Mutating a minibinder against an acyl-CoA thioesterase

The target, an acyl-CoA thioesterase from Halobacteriales: MPVGRNSAVSFEYTTTVEVRYTDIDTYGHVNNATYATYFEEARIDYLHDVVNCGEALLSGSESGTGMVIANLEVDYIQPVQISDSVAVAVRVPRLGEKSFPFEYEVRTEDGVAATGETTVVTYDRDTESSRPIPEDWRDAITKFEGL

The starting binder: MSELIRKYERVIAEARRALFDPDVSDEELEEVAVELAEIIAEYAKEFAEQIRESIDDGSEIDVDRLELISLIIRQLESYADLILEKLRRRREQQ

A model of the two together, with the target as the first chain:
Amino acid sequence: MPVGRNSAVSFEYTTTVEVRYTDIDTYGHVNNATYATYFEEARIDYLHDVVNCGEALLSGSESGTGMVIANLEVDYIQPVQISDSVAVAVRVPRLGEKSFPFEYEVRTEDGVAATGETTVVTYDRDTESSRPIPEDWRDAITKFEGL
Amino acid sequence: MSELIRKYERVIAEARRALFDPDVSDEELEEVAVELAEIIAEYAKEFAEQIRESIDDGSEIDVDRLELISLIIRQLESYADLILEKLRRRREQQ
Repeated sequence: MPVGRNSAVSFEYTTTVEVRYTDIDTYGHVNNATYATYFEEARIDYLHDVVNCGEALLSGSESGTGMVIANLEVDYIQPVQISDSVAVAVRVPRLGEKSFPFEYEVRTEDGVAATGETTVVTYDRDTESSRPIPEDWRDAITKFEGL
Repeated sequence: MSELIRKYERVIAEARRALFDPDVSDEELEEVAVELAEIIAEYAKEFAEQIRESIDDGSEIDVDRLELISLIIRQLESYADLILEKLRRRREQQ
């Protein structure tokens, strides 16, 4: 049971990302483009493992539900060293009707290096309009995240 | 699924691959930026056409469709920004 918290704040999903020396400058800074790729890889892993939404992950499907990823926000906390193991923790803290946020933490041996947020909006590929989150997606995320 | 939404999904996939590849050339990054700009223009035109059609025939505006178009444009602009940031970083490392 969480203590001193007003909402679910723990990260139950983590995936490991391989850091390359080309990702980090000599001052230990990872640029926004690199963080975006870390977040995207982690998000895809989350959706595959938690939601089992293969069609939404596989572009080019003729039918089904798609996702548009809106807004990328990154808060830098501390540099990433080239020798660090890097993990990306991912969670969905709440669900809207047609949208939900992903929250991310980039974790190193030295602690949290960065945090981020993206928003998913679900759409119907046939009508090409936003649509409610499919019930099976909603149920899977609710169960996994304890919402 | 329309030809435009298929093009959008392909361009986003291309942008992802270019951003993820540490060895991608500046020329490829520039080509992807052009594709992003072109499909943004196509969606902006589609947005205007949807509204004009409603005006012309007095029908109700399809807010859900227009909302999706607006979100797609925003995502495409975000990818363009990331490509420009990657190019800037490479210039600073020379």

The binder's first and third helices face a site that includes a target strand from Met67 to Leu72, a neighbouring patch around Tyr123 and Glu128, and a helix carrying Ala33, Thr37 and Glu40. All structures and changes in binding here come from computation, not measurement. Mutations are always in the binder, and each candidate is made from and compared with the incumbent, the best design so far.

1. Tyr8, in the first helix, grazes target Met67, Val68 and Tyr123. True or false: histidine in place of Tyr8 would boost predicted affinity? False; it goes down. Histidine brushes only Tyr123, and binder Asp64 and Glu67 lose hydrogen bonds to target Ser130. The smaller, more polar ring probably covers this hydrophobic patch less well.

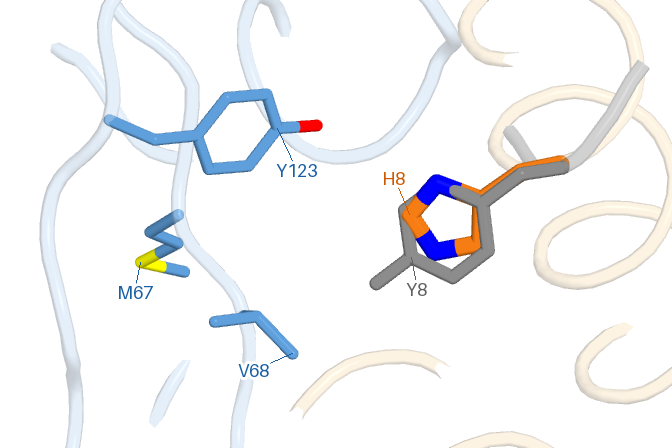
Histidine in place of Tyr8 near target Met67, Val68 and Tyr123, with the old side chain gray, the new one orange and target residues blue. Dashes in these pictures mark polar contacts in a single prediction; the text counts only contacts that most of the models share.

2. Leu19, in the first helix, skims target Ala33 and Thr37, while Glu67, in the third, hydrogen-bonds to target Ser130. What happens to binding with phenylalanine in place of Leu19 and isoleucine in place of Glu67? It likely goes down. Phenylalanine rests on Thr37, but isoleucine cannot hydrogen-bond through its side chain and finds no lasting contact. That may be the cost, though neither mutation is tested alone.

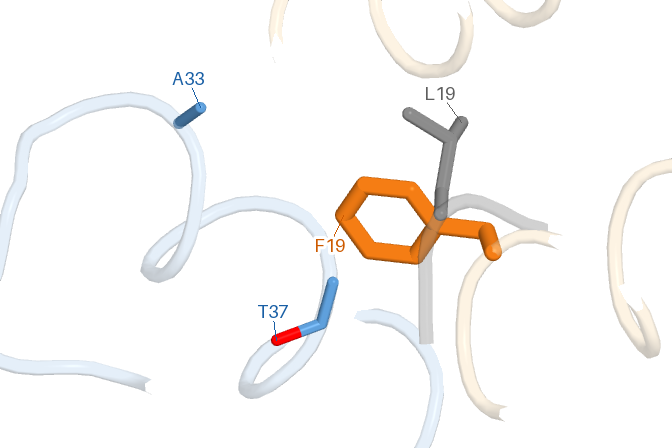
Phenylalanine in place of Leu19, with target Ala33 and Thr37.

3. In the third helix, Leu71 lies against target Val68 and Val121, and Arg89 touches target Asn31 and forms a salt bridge with Asp25. With isoleucine in place of Leu71 and asparagine in place of Arg89, is binding expected to hold, rise or fall? It likely holds. Isoleucine keeps both valines and adds target Ala70, while asparagine retains only Asn31. The salt bridge may be dispensable, or the mutations may offset each other.

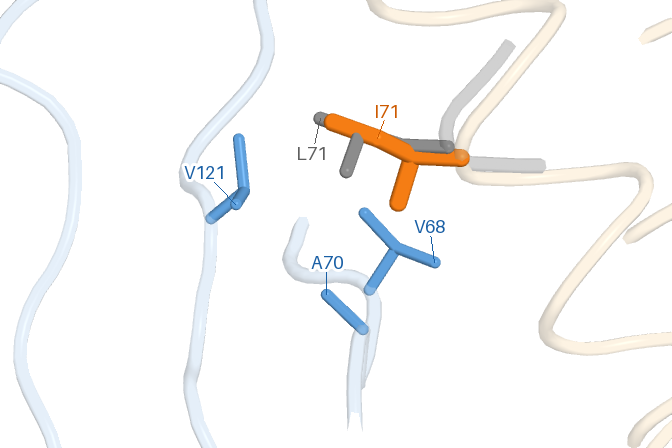
Isoleucine in place of Leu71, with target Val68, Ala70 and Val121.

4. Ser78, in the third helix, has no stable contact with the target. How does glutamine in place of Ser78 affect recognition? Predicted recognition improves, making this the incumbent. Glutamine meets target Asn71 and Leu72 and hydrogen-bonds to the Leu72 backbone. Its extra length apparently brings a polar amide within reach of the strand's edge. Binder Glu67 also gains a salt bridge with target Lys98.

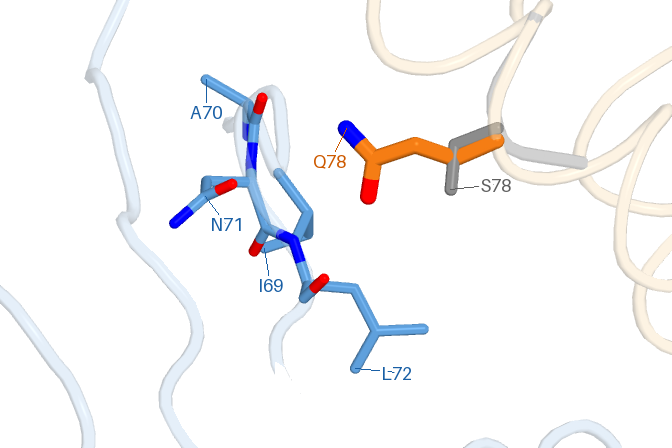
Glutamine in place of Ser78, with target residues Ile69 to Leu72.

5. Asp64, in the third helix, forms a salt bridge with target Lys98 and a backbone hydrogen bond with Ser130. True or false: asparagine in place of Asp64 would raise predicted affinity? False; it stays level. Asparagine hydrogen-bonds to Lys98 and keeps the backbone link, suggesting that a neutral polar group serves as well as a charge.

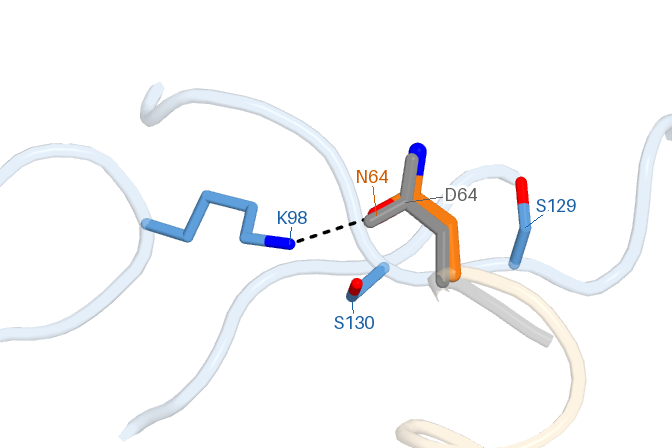
Asparagine in place of Asp64, with target Lys98, Ser129 and Ser130.

6. Ile5, in the first helix, rests on target Tyr123 and Glu128, and Arg65, in the third, forms a salt bridge with that glutamate. What happens to binding with tyrosine in place of Ile5 and phenylalanine in place of Arg65? It is predicted to fall sharply. The complex cannot be modelled reliably, so no contacts explain the result. Removing the positive charge while adding two rings near Glu128 is a possible cause.

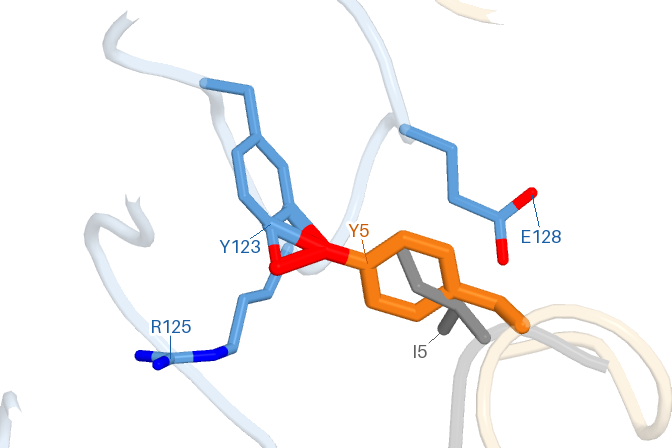
Tyrosine in place of Ile5, with target Tyr123, Arg125 and Glu128.

7. Gln75, in the third helix, sits against target Val68 and Ile69. With glutamate in place of Gln75, is the binder expected to keep, gain or lose binding? It likely gains, and this candidate becomes the incumbent. Glutamate keeps both contacts and hydrogen-bonds to the Ile69 backbone, as binder Gln78 now does too. A carboxylate readily accepts a bond from a backbone NH, which may anchor the helix to the strand.

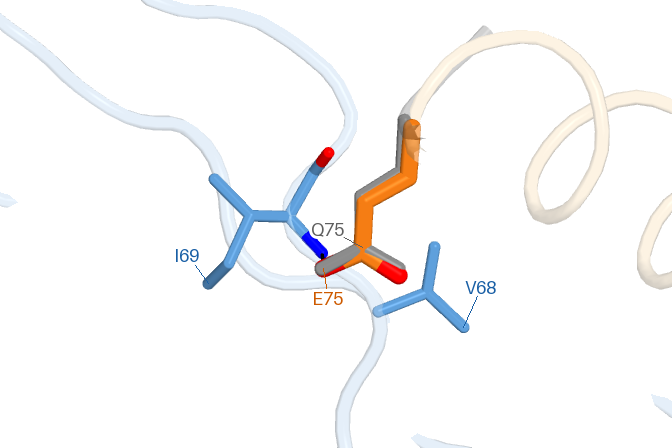
Glutamate in place of Gln75, with target Val68 and Ile69.

8. Leu68, in the third helix, nestles against target Tyr123, Glu128 and Ser129. What does tryptophan in place of Leu68 do to recognition? Predicted recognition suffers. Tryptophan keeps those neighbours and adds target Ser130, but binder Asp64 and Glu67 lose hydrogen bonds to that serine, and Glu67 its salt bridge with target Lys98. The large ring seems to displace nearby polar contacts.

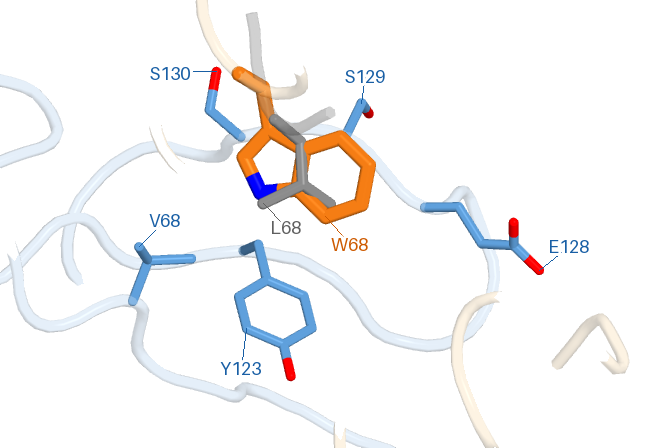
Tryptophan in place of Leu68, with target Tyr123, Glu128, Ser129 and Ser130.

9. Phe20, in the first helix, covers target Thr37, Glu40 and Glu41, while Leu68 sits by target Tyr123, Glu128 and Ser129. True or false: tyrosine in place of both Phe20 and Leu68 would boost predicted affinity? False; it drops steeply. Tyr20 hydrogen-bonds to the Thr37 backbone but leaves both glutamates. Tyr68 keeps leucine's partners, yet binder Glu67 again loses target Lys98. Either mutation could be responsible.

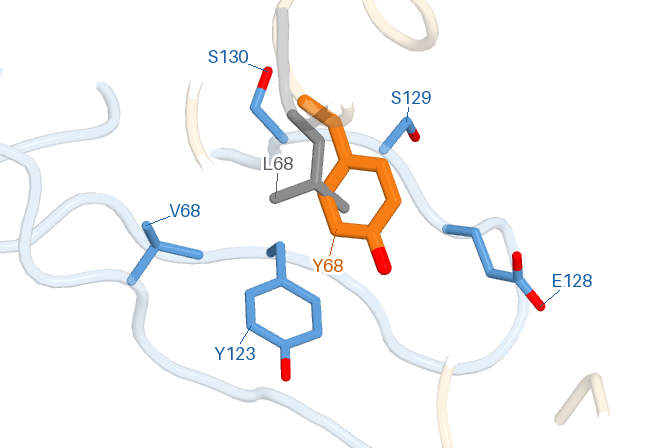
Tyrosine in place of Leu68, with target Tyr123, Glu128, Ser129 and Ser130.

10. Tyr8 now leans on target Tyr123, and Gln78 touches target Asn71 and hydrogen-bonds to the Ile69 and Leu72 backbone. What happens to binding with phenylalanine in place of Tyr8 and serine in place of Gln78? It likely declines. Phenylalanine only brushes target Val68 and Tyr123, and serine loses hold of the strand. This fits the earlier benefit of glutamine, though position 8 may contribute.

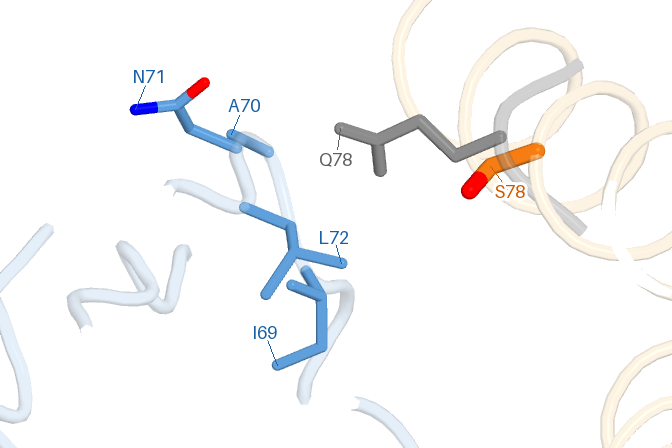
Serine in place of Gln78, with target residues Ile69 to Leu72.

11. Arg10, in the first helix, just reaches target Ser59. With histidine in place of Arg10, is binding expected to hold, rise or fall? It likely holds. Histidine makes the same glancing contact, so this position appears peripheral.

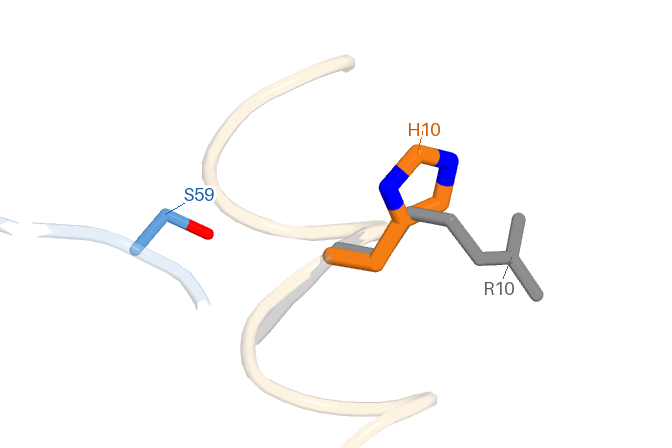
Histidine in place of Arg10, with target Ser59.

12. Tyr8 rests on target Tyr123, and Leu82, in the third helix, fits among target Asn32, Ala33, Ala36 and Leu72. How is recognition affected by phenylalanine in place of Tyr8 and lysine in place of Leu82? Predicted recognition suffers badly. Phenylalanine stays on Tyr123, but lysine merely grazes target Ala36 and Glu40. A charge probably suits this largely nonpolar spot poorly, although the lysine is not tested alone.

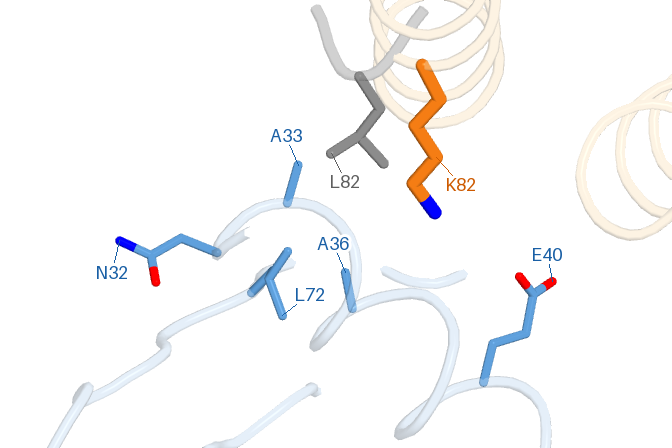
Lysine in place of Leu82, with target Asn32, Ala33, Ala36, Glu40 and Leu72.

13. Arg74, in the third helix, lightly contacts target Ala70. True or false: leucine in place of Arg74 would increase predicted affinity? False; it stays about level. Leucine finds no regular partner, and the arginine presumably contributes little.

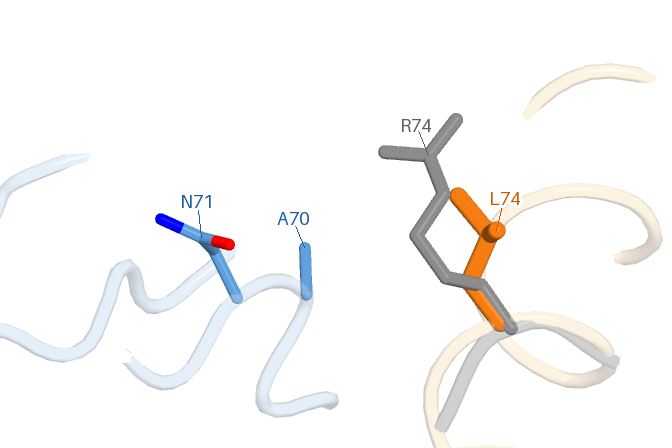
Leucine in place of Arg74, with target Ala70 and Asn71.

14. In the first helix, Tyr8 lies on target Tyr123 and Ala13 skims target Ser59. What happens to binding with leucine in place of Tyr8 and aspartate in place of Ala13? It likely falls a long way. Aspartate hydrogen-bonds to Ser59, but leucine hardly reaches Tyr123, and binder Ile5 loses contact with it. Poorer cover of that ring may matter, as may aspartate's tendency to destabilise helices.

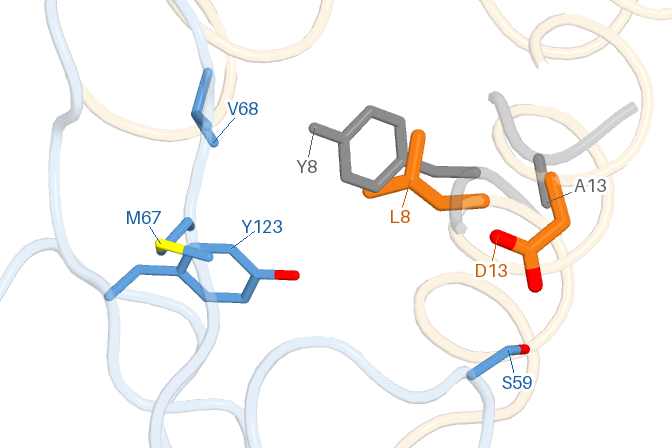
Leucine in place of Tyr8 and aspartate in place of Ala13, with target Ser59, Met67, Val68 and Tyr123.

15. Leu68 still adjoins target Tyr123, Glu128 and Ser129. With histidine in place of Leu68, is the binder expected to keep, gain or lose binding? It likely loses some. Histidine has the same neighbours, but binder Asp64 and Glu67 lose their salt bridges with target Lys98, and Asp64 its backbone bond to Ser130. Even a small ring disturbs this region, suggesting that shape matters beyond bulk.

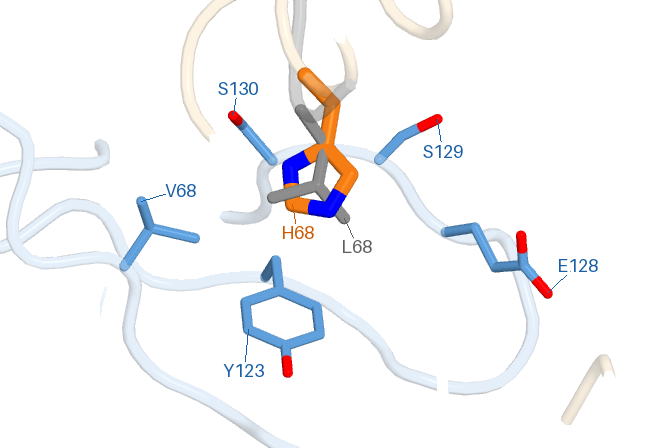
Histidine in place of Leu68, with target Tyr123, Glu128, Ser129 and Ser130.

16. Ile5 contacts target Tyr123 and Glu128, while Tyr79, in the third helix, grazes target Glu40. What do phenylalanine in place of Ile5 and arginine in place of Tyr79 do to recognition? Predicted recognition improves, and both enter the incumbent. Phenylalanine keeps isoleucine's partners, and arginine forms a salt bridge with Glu40, despite the like charge of target Arg43 nearby. The bridge, the broader ring or both may help.

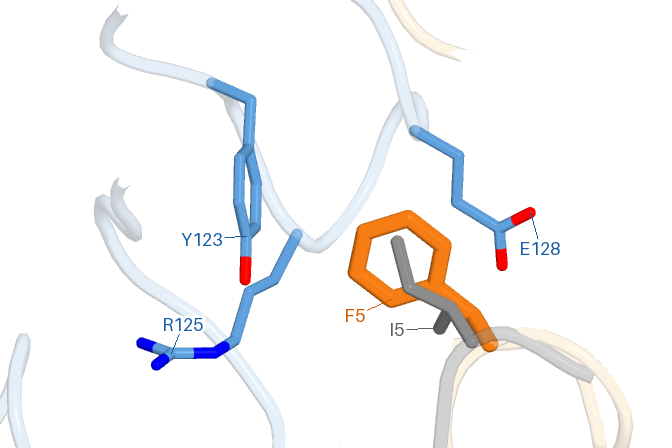
Phenylalanine in place of Ile5, with target Tyr123, Arg125 and Glu128.

The best design overall carries Phe5, Glu75, Gln78 and Arg79. Its interface is modelled with confidence, and it is predicted to bind far better than the start.

Its sequence: MSELFRKYERVIAEARRALFDPDVSDEELEEVAVELAEIIAEYAKEFAEQIRESIDDGSEIDVDRLELISLIIRELEQRADLILEKLRRRREQQ

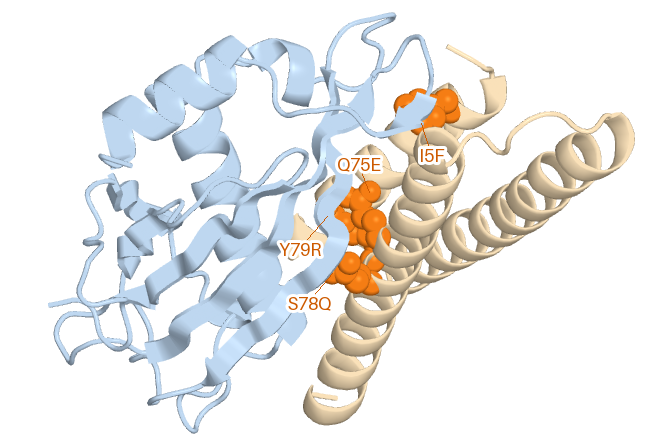
The final complex, with the target pale blue, the binder pale orange and side chains that differ from the start as orange spheres.

Against this target, the predictions favor polar side chains that reach the backbone of target Ile69 to Leu72: binder Glu75 and Gln78 each help on their own. They also favor leucine at binder position 68, tyrosine at 8, and nonpolar residues at 71 and 82 over the target's hydrophobic patches. Phe5 beside target Tyr123 and Arg79 facing target Glu40 are supported only as a pair.

Binder Asp64 and Glu67 supply polar links to target Lys98 and Ser130, which often break in weaker candidates and seem worth preserving, though asparagine also serves at 64. Binder positions 10 and 74 tolerate the changes tried. The predictions argue against rings at 68 and histidine at 8 and, less certainly because these come paired with other mutations, against lysine at 82 and removing Arg65 or Glu67.